Scientist: The target is a Mor transcription activator domain-containing protein from Eubacteriales: MGYIRAEEILPAEVIELIQNYVDGTNIYIPRKQENRQEWGAKTLYRREIQSRNQLIYRDYLSGRRIKELADAYFLSEKSIQRIIRTEKMSNVGCH

The starting binder is an antibody Fv: VH: QITLKESGPTLVKPTQTLTLTCTFSGFSLTSLGIAISWIRQPPGKALEWLALINHADRKKNNPSLKSRLTVTKDTSKNQVVLTMTNMDPVDTATYYCARNSLPFEFAYWGQGTLVTVSS VL: DIQMTQSPSSLSTSVGDRVTITCRASQGIINRLAWYQQKPGKAPKLLIYEATNLQSGVASRFSGSGSGTDFTFTISSLQPEDVATYFCQQYHLFPYTFGQGTKLEIK

Folding the sequences together gives this model.
């Protein structure tokens, strides 16, 4: 019970890059020295990802198909579907 | 200030390979949603989008030209390079590089470079 | 490929007049449309994105409307510096495509 799903902590494009080398398995990621400049950069990058995912969801609601979104945003259809599902739950789960 | 500038030959003979370099400043091609596109405009004609490369090294080529186009980047030099093979006089145009960002319109353009293809 | 058709091809009108240019997409593009101004010897300048949004630093006399397949660009009161060619562009699907342009002149 001690592992975290990759999609809970990593952006979709990072997961897709990792999948070029391995998929469907557990990997150990070595511990890294703490860097304060990296902390600020990671926070900004996560906000960029959130903003992109909101745009993807808005595009989806406007009628753009999954295949078109995957093409436009350079992500797999699986990643687009996961992003849409996550954004949909965020908007509905606020009830 | 964000700038882009195209450089390369202005005269190319038919069948030769064109190599153009886009050098940019005021941003880095490392931010999500940033991409560099190549766009051309034959004299008196409409703009034609050619290719792009984004921060994650993802690429798209215009299908009508895709076998002729290669786009690469060097983020340490703030450069993107277009290579276009088998040039023909119909490829005579002003070539631009431009930055697009989400949701993918082109807000920043280079000045353009005219490339003439003739014997 | 999505073809973008502009109308008219050229337009000659007077300073202070309202100018309207239309752009039609060969298939639905939702609101993924931009308008550009291009003066001779210069690169295009972005005026409008997402069909209706004015780009920062662009004069408020420029506006855009429409969605789906039919789009309109308007200059509310033509100024001398607005003499240029105007292009629409779709960014809904690759390859991105541009309209053939509308050449705007002053009488």
């Amino acid at each position: 019970m001690g592992y975290i799903r990759a999609e809970e902590i990593l952006p979709a494009e990072v997961i897709e890059l990792i999948q070029n080398y391995v998929d469907g398995t557990n990997i150990y990621i070595p511990r890294k020295q703490e860097n304060r400049q990296e902390w600020g950069a990671k926070t900004l990058y996560r906000r960029e990802i959130q903003s992109r995912n909101q745009l993807i969801y808005r595009d989806y609601l406007s009628g753009r198909r999954i295949k078109e979104l995957a093409d436009a945003y350079f992500l797999s259809e699986k990643s687009i579907q996961r992003i849409i599902r996550t954004e949909k739950m965020s908007n509905v789960g606020c009830h | 200030q964000i700038t882009l500038k195209e450089s390369g030959p202005t005269l190319v003979k038919p069948t030769q390979t064109l190599t153009l370099t886009c050098t940019f400043s005021g941003f880095s091609l490392t931010s999500l949603g940033i991409a560099i596109s190549w766009i051309r405009q034959p004299p008196g004609k409409a703009l034609e989008w050619l290719a792009l490369i984004n921060h994650a090294d993802r690429k798209k080529n215009n299908p009508s030209l895709k076998s002729r186009l290669t786009v690469t980047k060097d983020t340490s030099k703030n450069q993107v390079v277009l290579t276009m093979t088998n040039m023909d006089p119909v490829d005579t145009a002003t070539y631009y590089c431009a930055r697009n960002s989400l949701p993918f319109e082109f807000a920043y353009w280079g000045q353009g470079t005219l490339v003439t293809v003739s014997s | 490929d999505i073809q973008m058709t502009q109308s008219p091809s050229s337009l000659s009108t007077s300073v202070g007049d309202r100018v309207t240019i239309t752009c039609r997409a060969s298939q639905g593009i939702i609101n993924r449309l931009a308008w550009y101004q291009q003066k001779p010897g210069k690169a295009p300048k972005l005026l409008i994105y997402e069909a209706t949004n004015l780009q920062s630093g662009v004069a408020s006399r420029f506006s855009g409307s429409g969605s789906g397949t039919d789009f309109t660009f308007t200059i509310s009161s033509l100024q001398p510096e607005d003499v240029a060619t105007y292009f629409c562009q779709q960014y809904h699907l690759f390859p991105y495509t541009f309209g053939q342009g509308t050449k705007l002149e002053i009488k």

Where do they meet?

Colleague: Every structure and outcome here comes from a model's prediction, and none from an experiment. Numbering is sequential along each chain; binder residues carry VH or VL, and the rest are the target's.

The site is mostly helical. VH Leu32 lies against Glu13, Tyr45, Glu48 and Ile49. In CDR-H3, VH Leu102 contacts Arg52 and Tyr73, while VH Phe104 covers Ala72 and Tyr73. Around the loop residue Phe74 gather VH Leu52, VH Arg58, VH Lys60 and VL Phe94. VL also faces a charged patch of Arg58, Asp59, Arg64 and Glu68.

Scientist: What happens with VH serine 31 to glycine and VH phenylalanine 104 to tyrosine?

Colleague: The variant scores below the start. VH Ser31 has no stable contact to lose, whereas VH Phe104 rests on Ala72 and Tyr73. The added hydroxyl may fit poorly, or glycine may loosen CDR-H1, but there is no reliable pose to check.

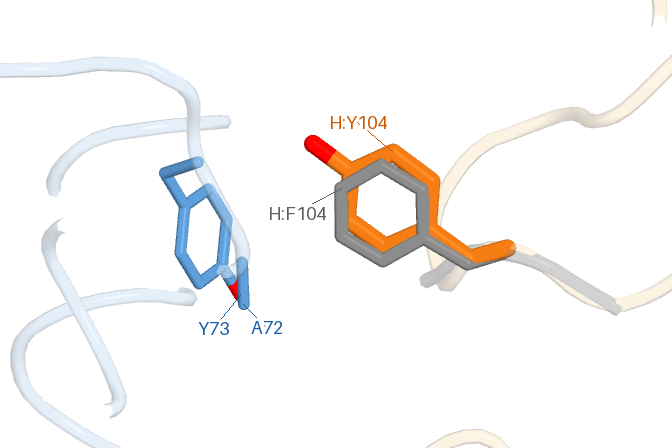
VH phenylalanine 104 to tyrosine, overlaid on the earlier pose near Ala72 and Tyr73, with the old side chain gray, the new orange and target residues blue. The close-ups each come from a single predicted structure, whose polar contacts are dashed; only those that persist from model to model count as bonds in the text.

Scientist: And VH serine 31 to asparagine with VL arginine 32 to leucine?

Colleague: Predicted binding is reduced. VL Arg32, in CDR-L1, forms a salt bridge with Asp59, although it sits near the like charges of Arg58 and Arg64. Leucine cannot keep that bridge, a possible cost, but the variant's placement is uncertain and the edits aren't separated.

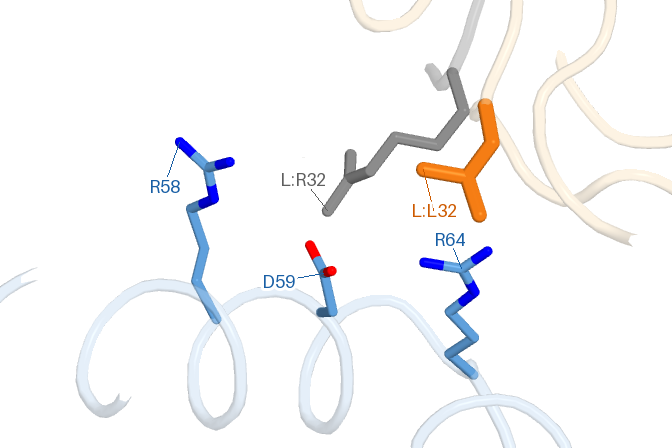
VL arginine 32 to leucine beside Arg58, Asp59 and Arg64.

Scientist: How about VH lysine 60 to tryptophan with VL isoleucine 30 to asparagine?

Colleague: Computed binding goes down. VH Lys60 pairs with Asp71 and leans on Phe74, while VL Ile30 lies against Ser62 and Arg64. Losing either the charge or the nonpolar packing could matter, though the new contacts can't be read with confidence.

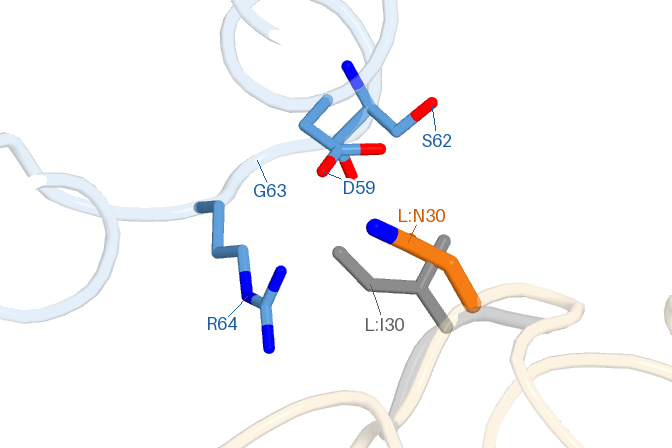
VL isoleucine 30 to asparagine, overlaid on the earlier pose near Asp59, Ser62, Gly63 and Arg64.

Scientist: What of VH phenylalanine 104 to isoleucine with VL isoleucine 30 to histidine?

Colleague: The predicted effect is negative. One edit removes the aromatic ring beside Tyr73, and the other puts a polar ring where isoleucine meets Ser62 and Arg64. Poorer packing is plausible, but no dependable pose emerges.

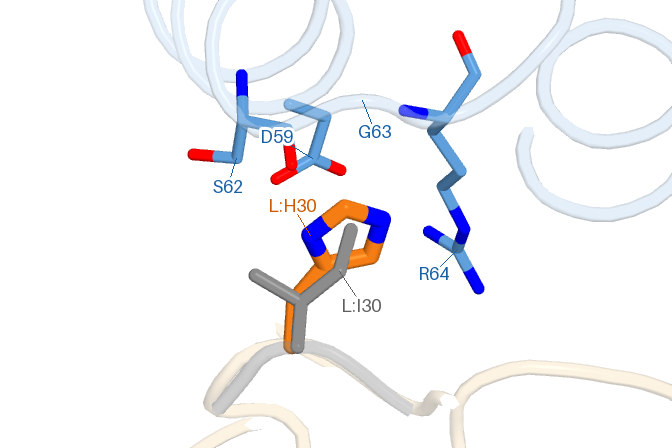
VL isoleucine 30 to histidine, overlaid on the earlier pose near Asp59, Ser62, Gly63 and Arg64.

Scientist: And VH histidine 55 to phenylalanine with VL phenylalanine 94 to valine?

Colleague: This scores below the start, which remains the running best. VH His55 only grazes Glu13, while VL Phe94, in CDR-L3, covers Asp71 and Phe74. Valine may be too short to reach them, though the modelled complex is too uncertain to say.

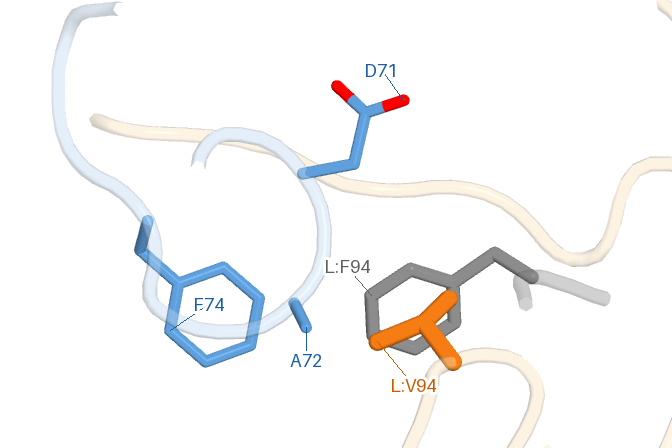
VL phenylalanine 94 to valine beside Asp71, Ala72 and Phe74.

Scientist: What comes of VH alanine 35 to arginine with VH arginine 58 to glutamine?

Colleague: Predicted affinity increases greatly, and this becomes the running best. VH Ala35 has no lasting contact, but arginine reaches from CDR-H1 to hydrogen-bond with the Ala72 backbone and lie against Phe74. In CDR-H2, VH Gln58 gives up a salt bridge with Glu16, keeps the Phe74 packing and bonds to that residue's backbone. VH Ser31 also gains a hydrogen bond to Glu48. Anchoring the backbone around Phe74 probably helps, though neither edit can take sole credit.

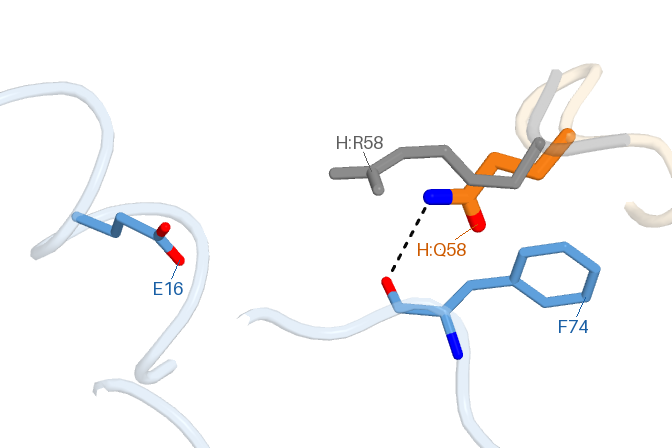
VH arginine 58 to glutamine with Glu16 and Phe74.

Scientist: On that design, what about VH leucine 102 to lysine and VH phenylalanine 104 to arginine?

Colleague: Computed binding goes down sharply. In the running best both residues press against Tyr73, and VH Leu102 also meets Arg52 and Leu55. The variant has no trustworthy pose, but positive charges probably suit neither this nonpolar patch nor nearby Arg52.

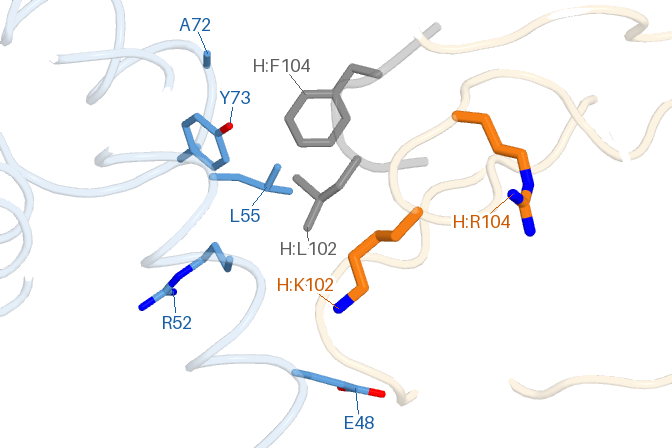
VH leucine 102 to lysine and VH phenylalanine 104 to arginine among Glu48, Arg52, Leu55, Ala72 and Tyr73.

Scientist: How does VL tyrosine 91 to tryptophan fare with VL leucine 93 to asparagine?

Colleague: It scores below the running best. VL Tyr91 just brushes Arg64, and tryptophan instead contacts Leu55. VL Asn93 trades leucine's packing against Glu68 for a hydrogen bond to Arg64. The new contacts apparently fail to repay the lost packing or added bulk.

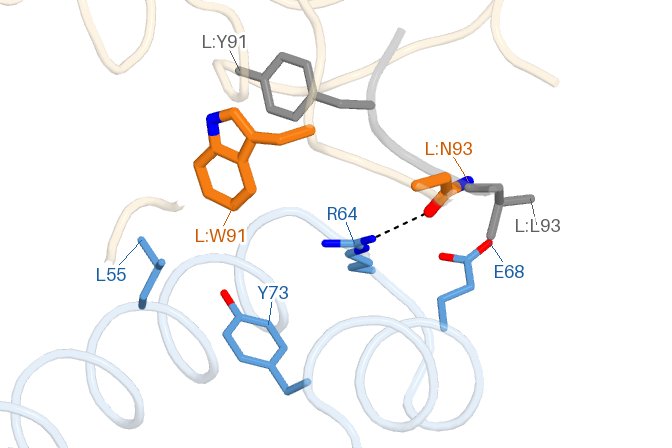
VL tyrosine 91 to tryptophan and VL leucine 93 to asparagine with Leu55, Arg64, Glu68 and Tyr73.

Scientist: And VH lysine 60 to tryptophan with VL leucine 93 to tyrosine?

Colleague: The predicted effect is strongly negative. VH Trp60 contacts Asp71, Phe74 and Leu75, but a hydrogen bond replaces the salt bridge to Asp71. VL Tyr93 loses the Glu68 packing and hardly reaches Arg64. The binder shifts, gaining hydrogen bonds to Tyr45 and the Tyr73 backbone, while VH Ser31 loses its bond to Glu48 and VH Leu32 its packing against Glu48 and Arg52. The larger rings may force a poorer overall fit.

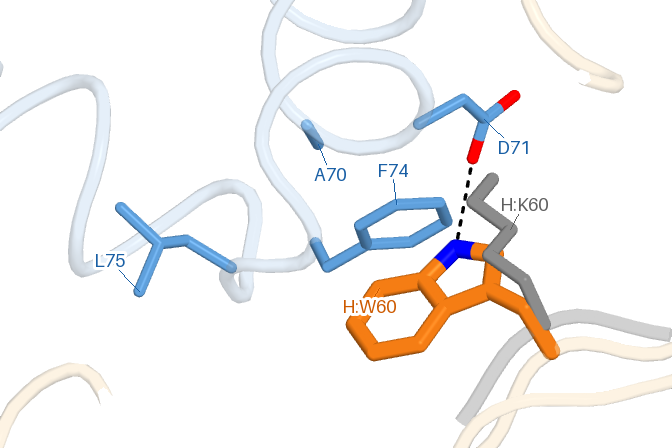
VH lysine 60 to tryptophan near Ala70, Asp71, Phe74 and Leu75, with the old binder overlaid on the new pose.

Scientist: What about VL arginine 32 to tyrosine with VL leucine 93 to asparagine?

Colleague: Predicted binding is essentially unchanged, so neither edit is kept. VL Tyr32 replaces the Asp59 salt bridge with a hydrogen bond and lies against Asp59 and Arg64. VL Asn93 only skims Arg64 and Glu68. Relief from charge repulsion may offset the lost bridge and leucine packing.

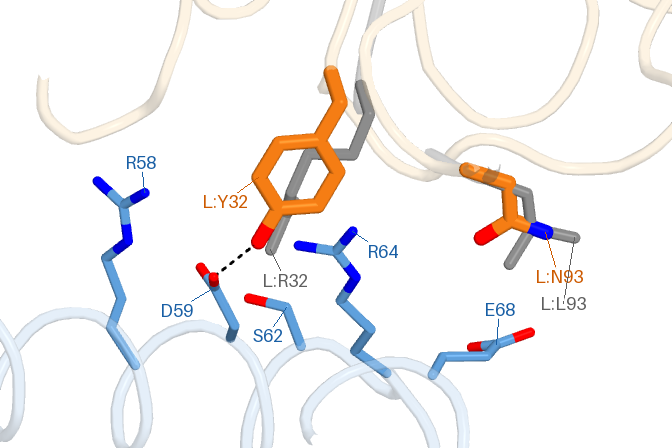
VL arginine 32 to tyrosine and VL leucine 93 to asparagine with Arg58, Asp59, Ser62, Arg64 and Glu68.

Scientist: What does VH asparagine 100 to serine do alone?

Colleague: Predicted binding is improved, giving a new running best. Neither side chain at this CDR-H3 position holds a steady contact with the target. Elsewhere, the VH Leu32 backbone gains a hydrogen bond to Glu48, while Arg58 loses both its closeness to VL Arg32 and its salt bridge with VL Glu50. The effect may be indirect; the contacts don't clearly explain it.

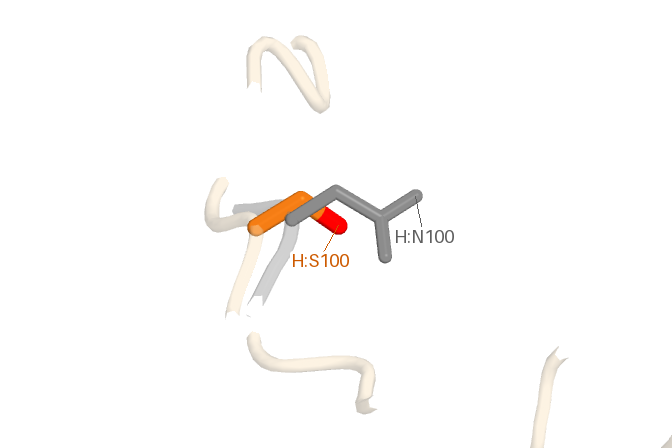
VH asparagine 100 to serine, with no target residue near enough to draw.

Scientist: And VH leucine 32 to asparagine with VL arginine 32 to tyrosine?

Colleague: This trial scores about level with the running best, which stays. VH Asn32 keeps the backbone bond to Glu48 and the Ile49 contact, but loses packing against Tyr45, Glu48 and Arg52. VL Tyr32 again hydrogen-bonds to Asp59. The VL Tyr91 backbone gains a bond to Arg64 and VL His92 meets Glu68, while VL Ile30 leaves Ser62. Gains and losses may cancel.

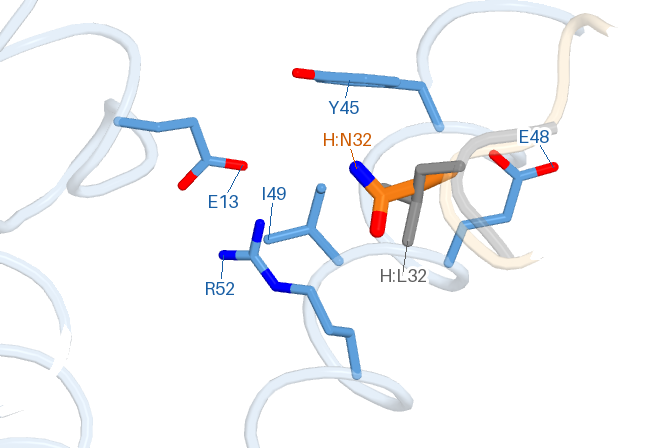
VH leucine 32 to asparagine among Glu13, Tyr45, Glu48, Ile49 and Arg52.

Scientist: How about VH arginine 35 to tyrosine with VH lysine 59 to isoleucine?

Colleague: Predicted affinity decreases. Tyrosine keeps the Ala72 backbone bond and Phe74 packing, and VH position 59 only grazes Phe74 either way. VL Ile30 even gains contact with Gly63, and VL Glu50 regains its bridge to Arg58, so the contacts don't account for the drop. Both edits remove positive charge, which might matter near Asp71.

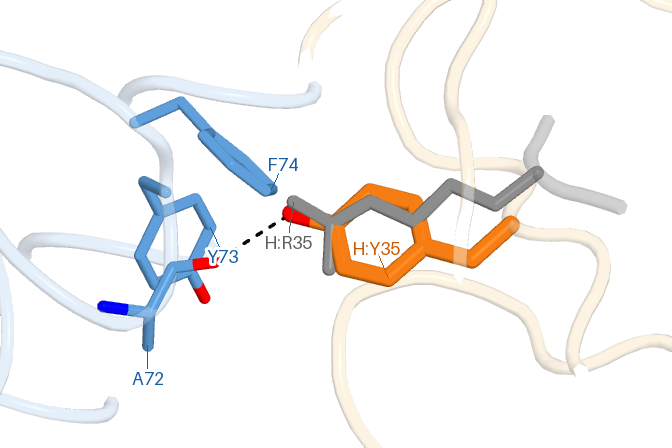
VH arginine 35 to tyrosine beside Ala72, Tyr73 and Phe74.

Scientist: What happens with VL arginine 32 to lysine and VL phenylalanine 94 to histidine?

Colleague: Computed binding goes up, and both edits join the running best. VL Lys32 keeps the Asp59 bridge and rests against Arg64, though like charges remain close. Where VL Phe94 simply lies against Asp71, histidine hydrogen-bonds to it through side chain and backbone and also contacts Phe74. VL His92 gains packing and a hydrogen bond with Glu68, while VL Ile30 leaves Ser62 and VL Glu50 nears the like-charged Asp59. The added polar bonds may explain the gain, but neither edit is isolated.

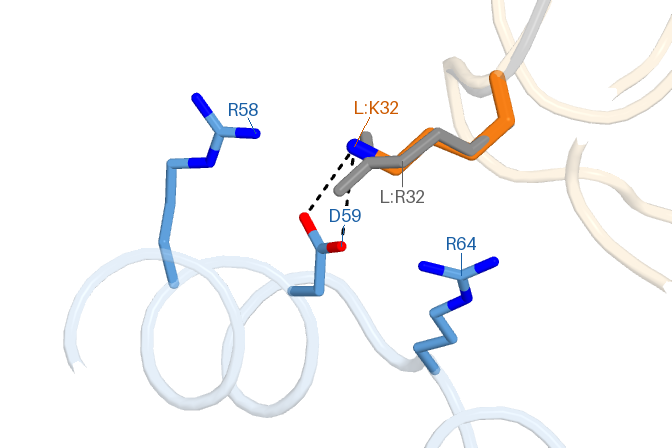
VL arginine 32 to lysine near Arg58, Asp59 and Arg64, with the old binder overlaid on the new pose.

Scientist: And VL tyrosine 91 to tryptophan by itself?

Colleague: Predicted binding is reduced. A faint contact with Arg64 becomes a hydrogen bond from the VL Trp91 backbone, and VL Ile30 moves from Asp59 to Ser62 and Gly63. Both trials with this tryptophan fall short, suggesting its bulk fits poorly, though the contacts show no clear cause.

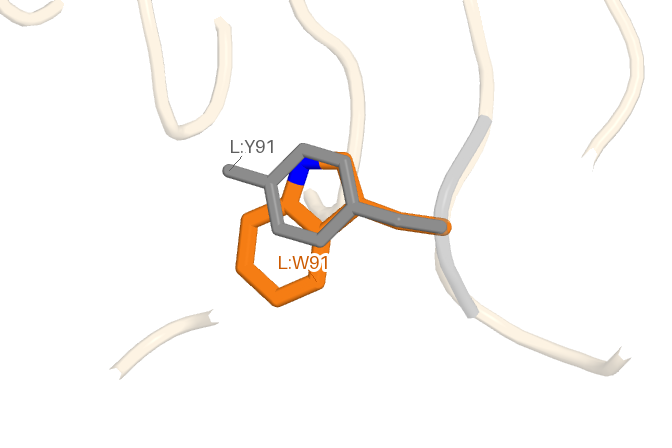
VL tyrosine 91 to tryptophan, with no target residue near enough to draw.

Scientist: Which design is best overall?

Colleague: The one carrying VH Arg35, VH Gln58, VH Ser100, VL Lys32 and VL His94. It scores far above the start, with a confidently predicted interface: VH: QITLKESGPTLVKPTQTLTLTCTFSGFSLTSLGIRISWIRQPPGKALEWLALINHADQKKNNPSLKSRLTVTKDTSKNQVVLTMTNMDPVDTATYYCARSSLPFEFAYWGQGTLVTVSS VL: DIQMTQSPSSLSTSVGDRVTITCRASQGIINKLAWYQQKPGKAPKLLIYEATNLQSGVASRFSGSGSGTDFTFTISSLQPEDVATYFCQQYHLHPYTFGQGTKLEIK

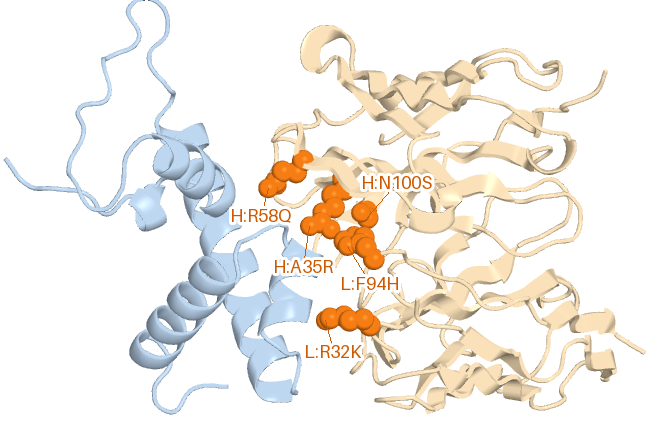
The final complex, target pale blue and binder pale orange, with side chains that differ from the start as orange spheres.

Scientist: So what does this target want from a binder?

Colleague: The predictions favor a nonpolar center, with VH Leu102 and VH Phe104 against Tyr73 and VH Leu52 against Phe74. Around Phe74 they favor side chains that both pack and make polar bonds: VH Arg35 and VH Gln58 to the target backbone, VH Lys60 and VL His94 to Asp71. At the edges, VH Ser31 and VH Leu32 hold Glu48, and VL His92 engages Arg64 and Glu68. VL position 32 seems to need a partner for Asp59, charged or hydrogen-bonding, and serine is preferred to asparagine at VH position 100.

They disfavor tryptophan at VL position 91. Less certainly, because those edits come in pairs, they argue against charging the nonpolar center, replacing VH Lys60 with tryptophan, making VL Ile30 polar or shrinking VL position 94.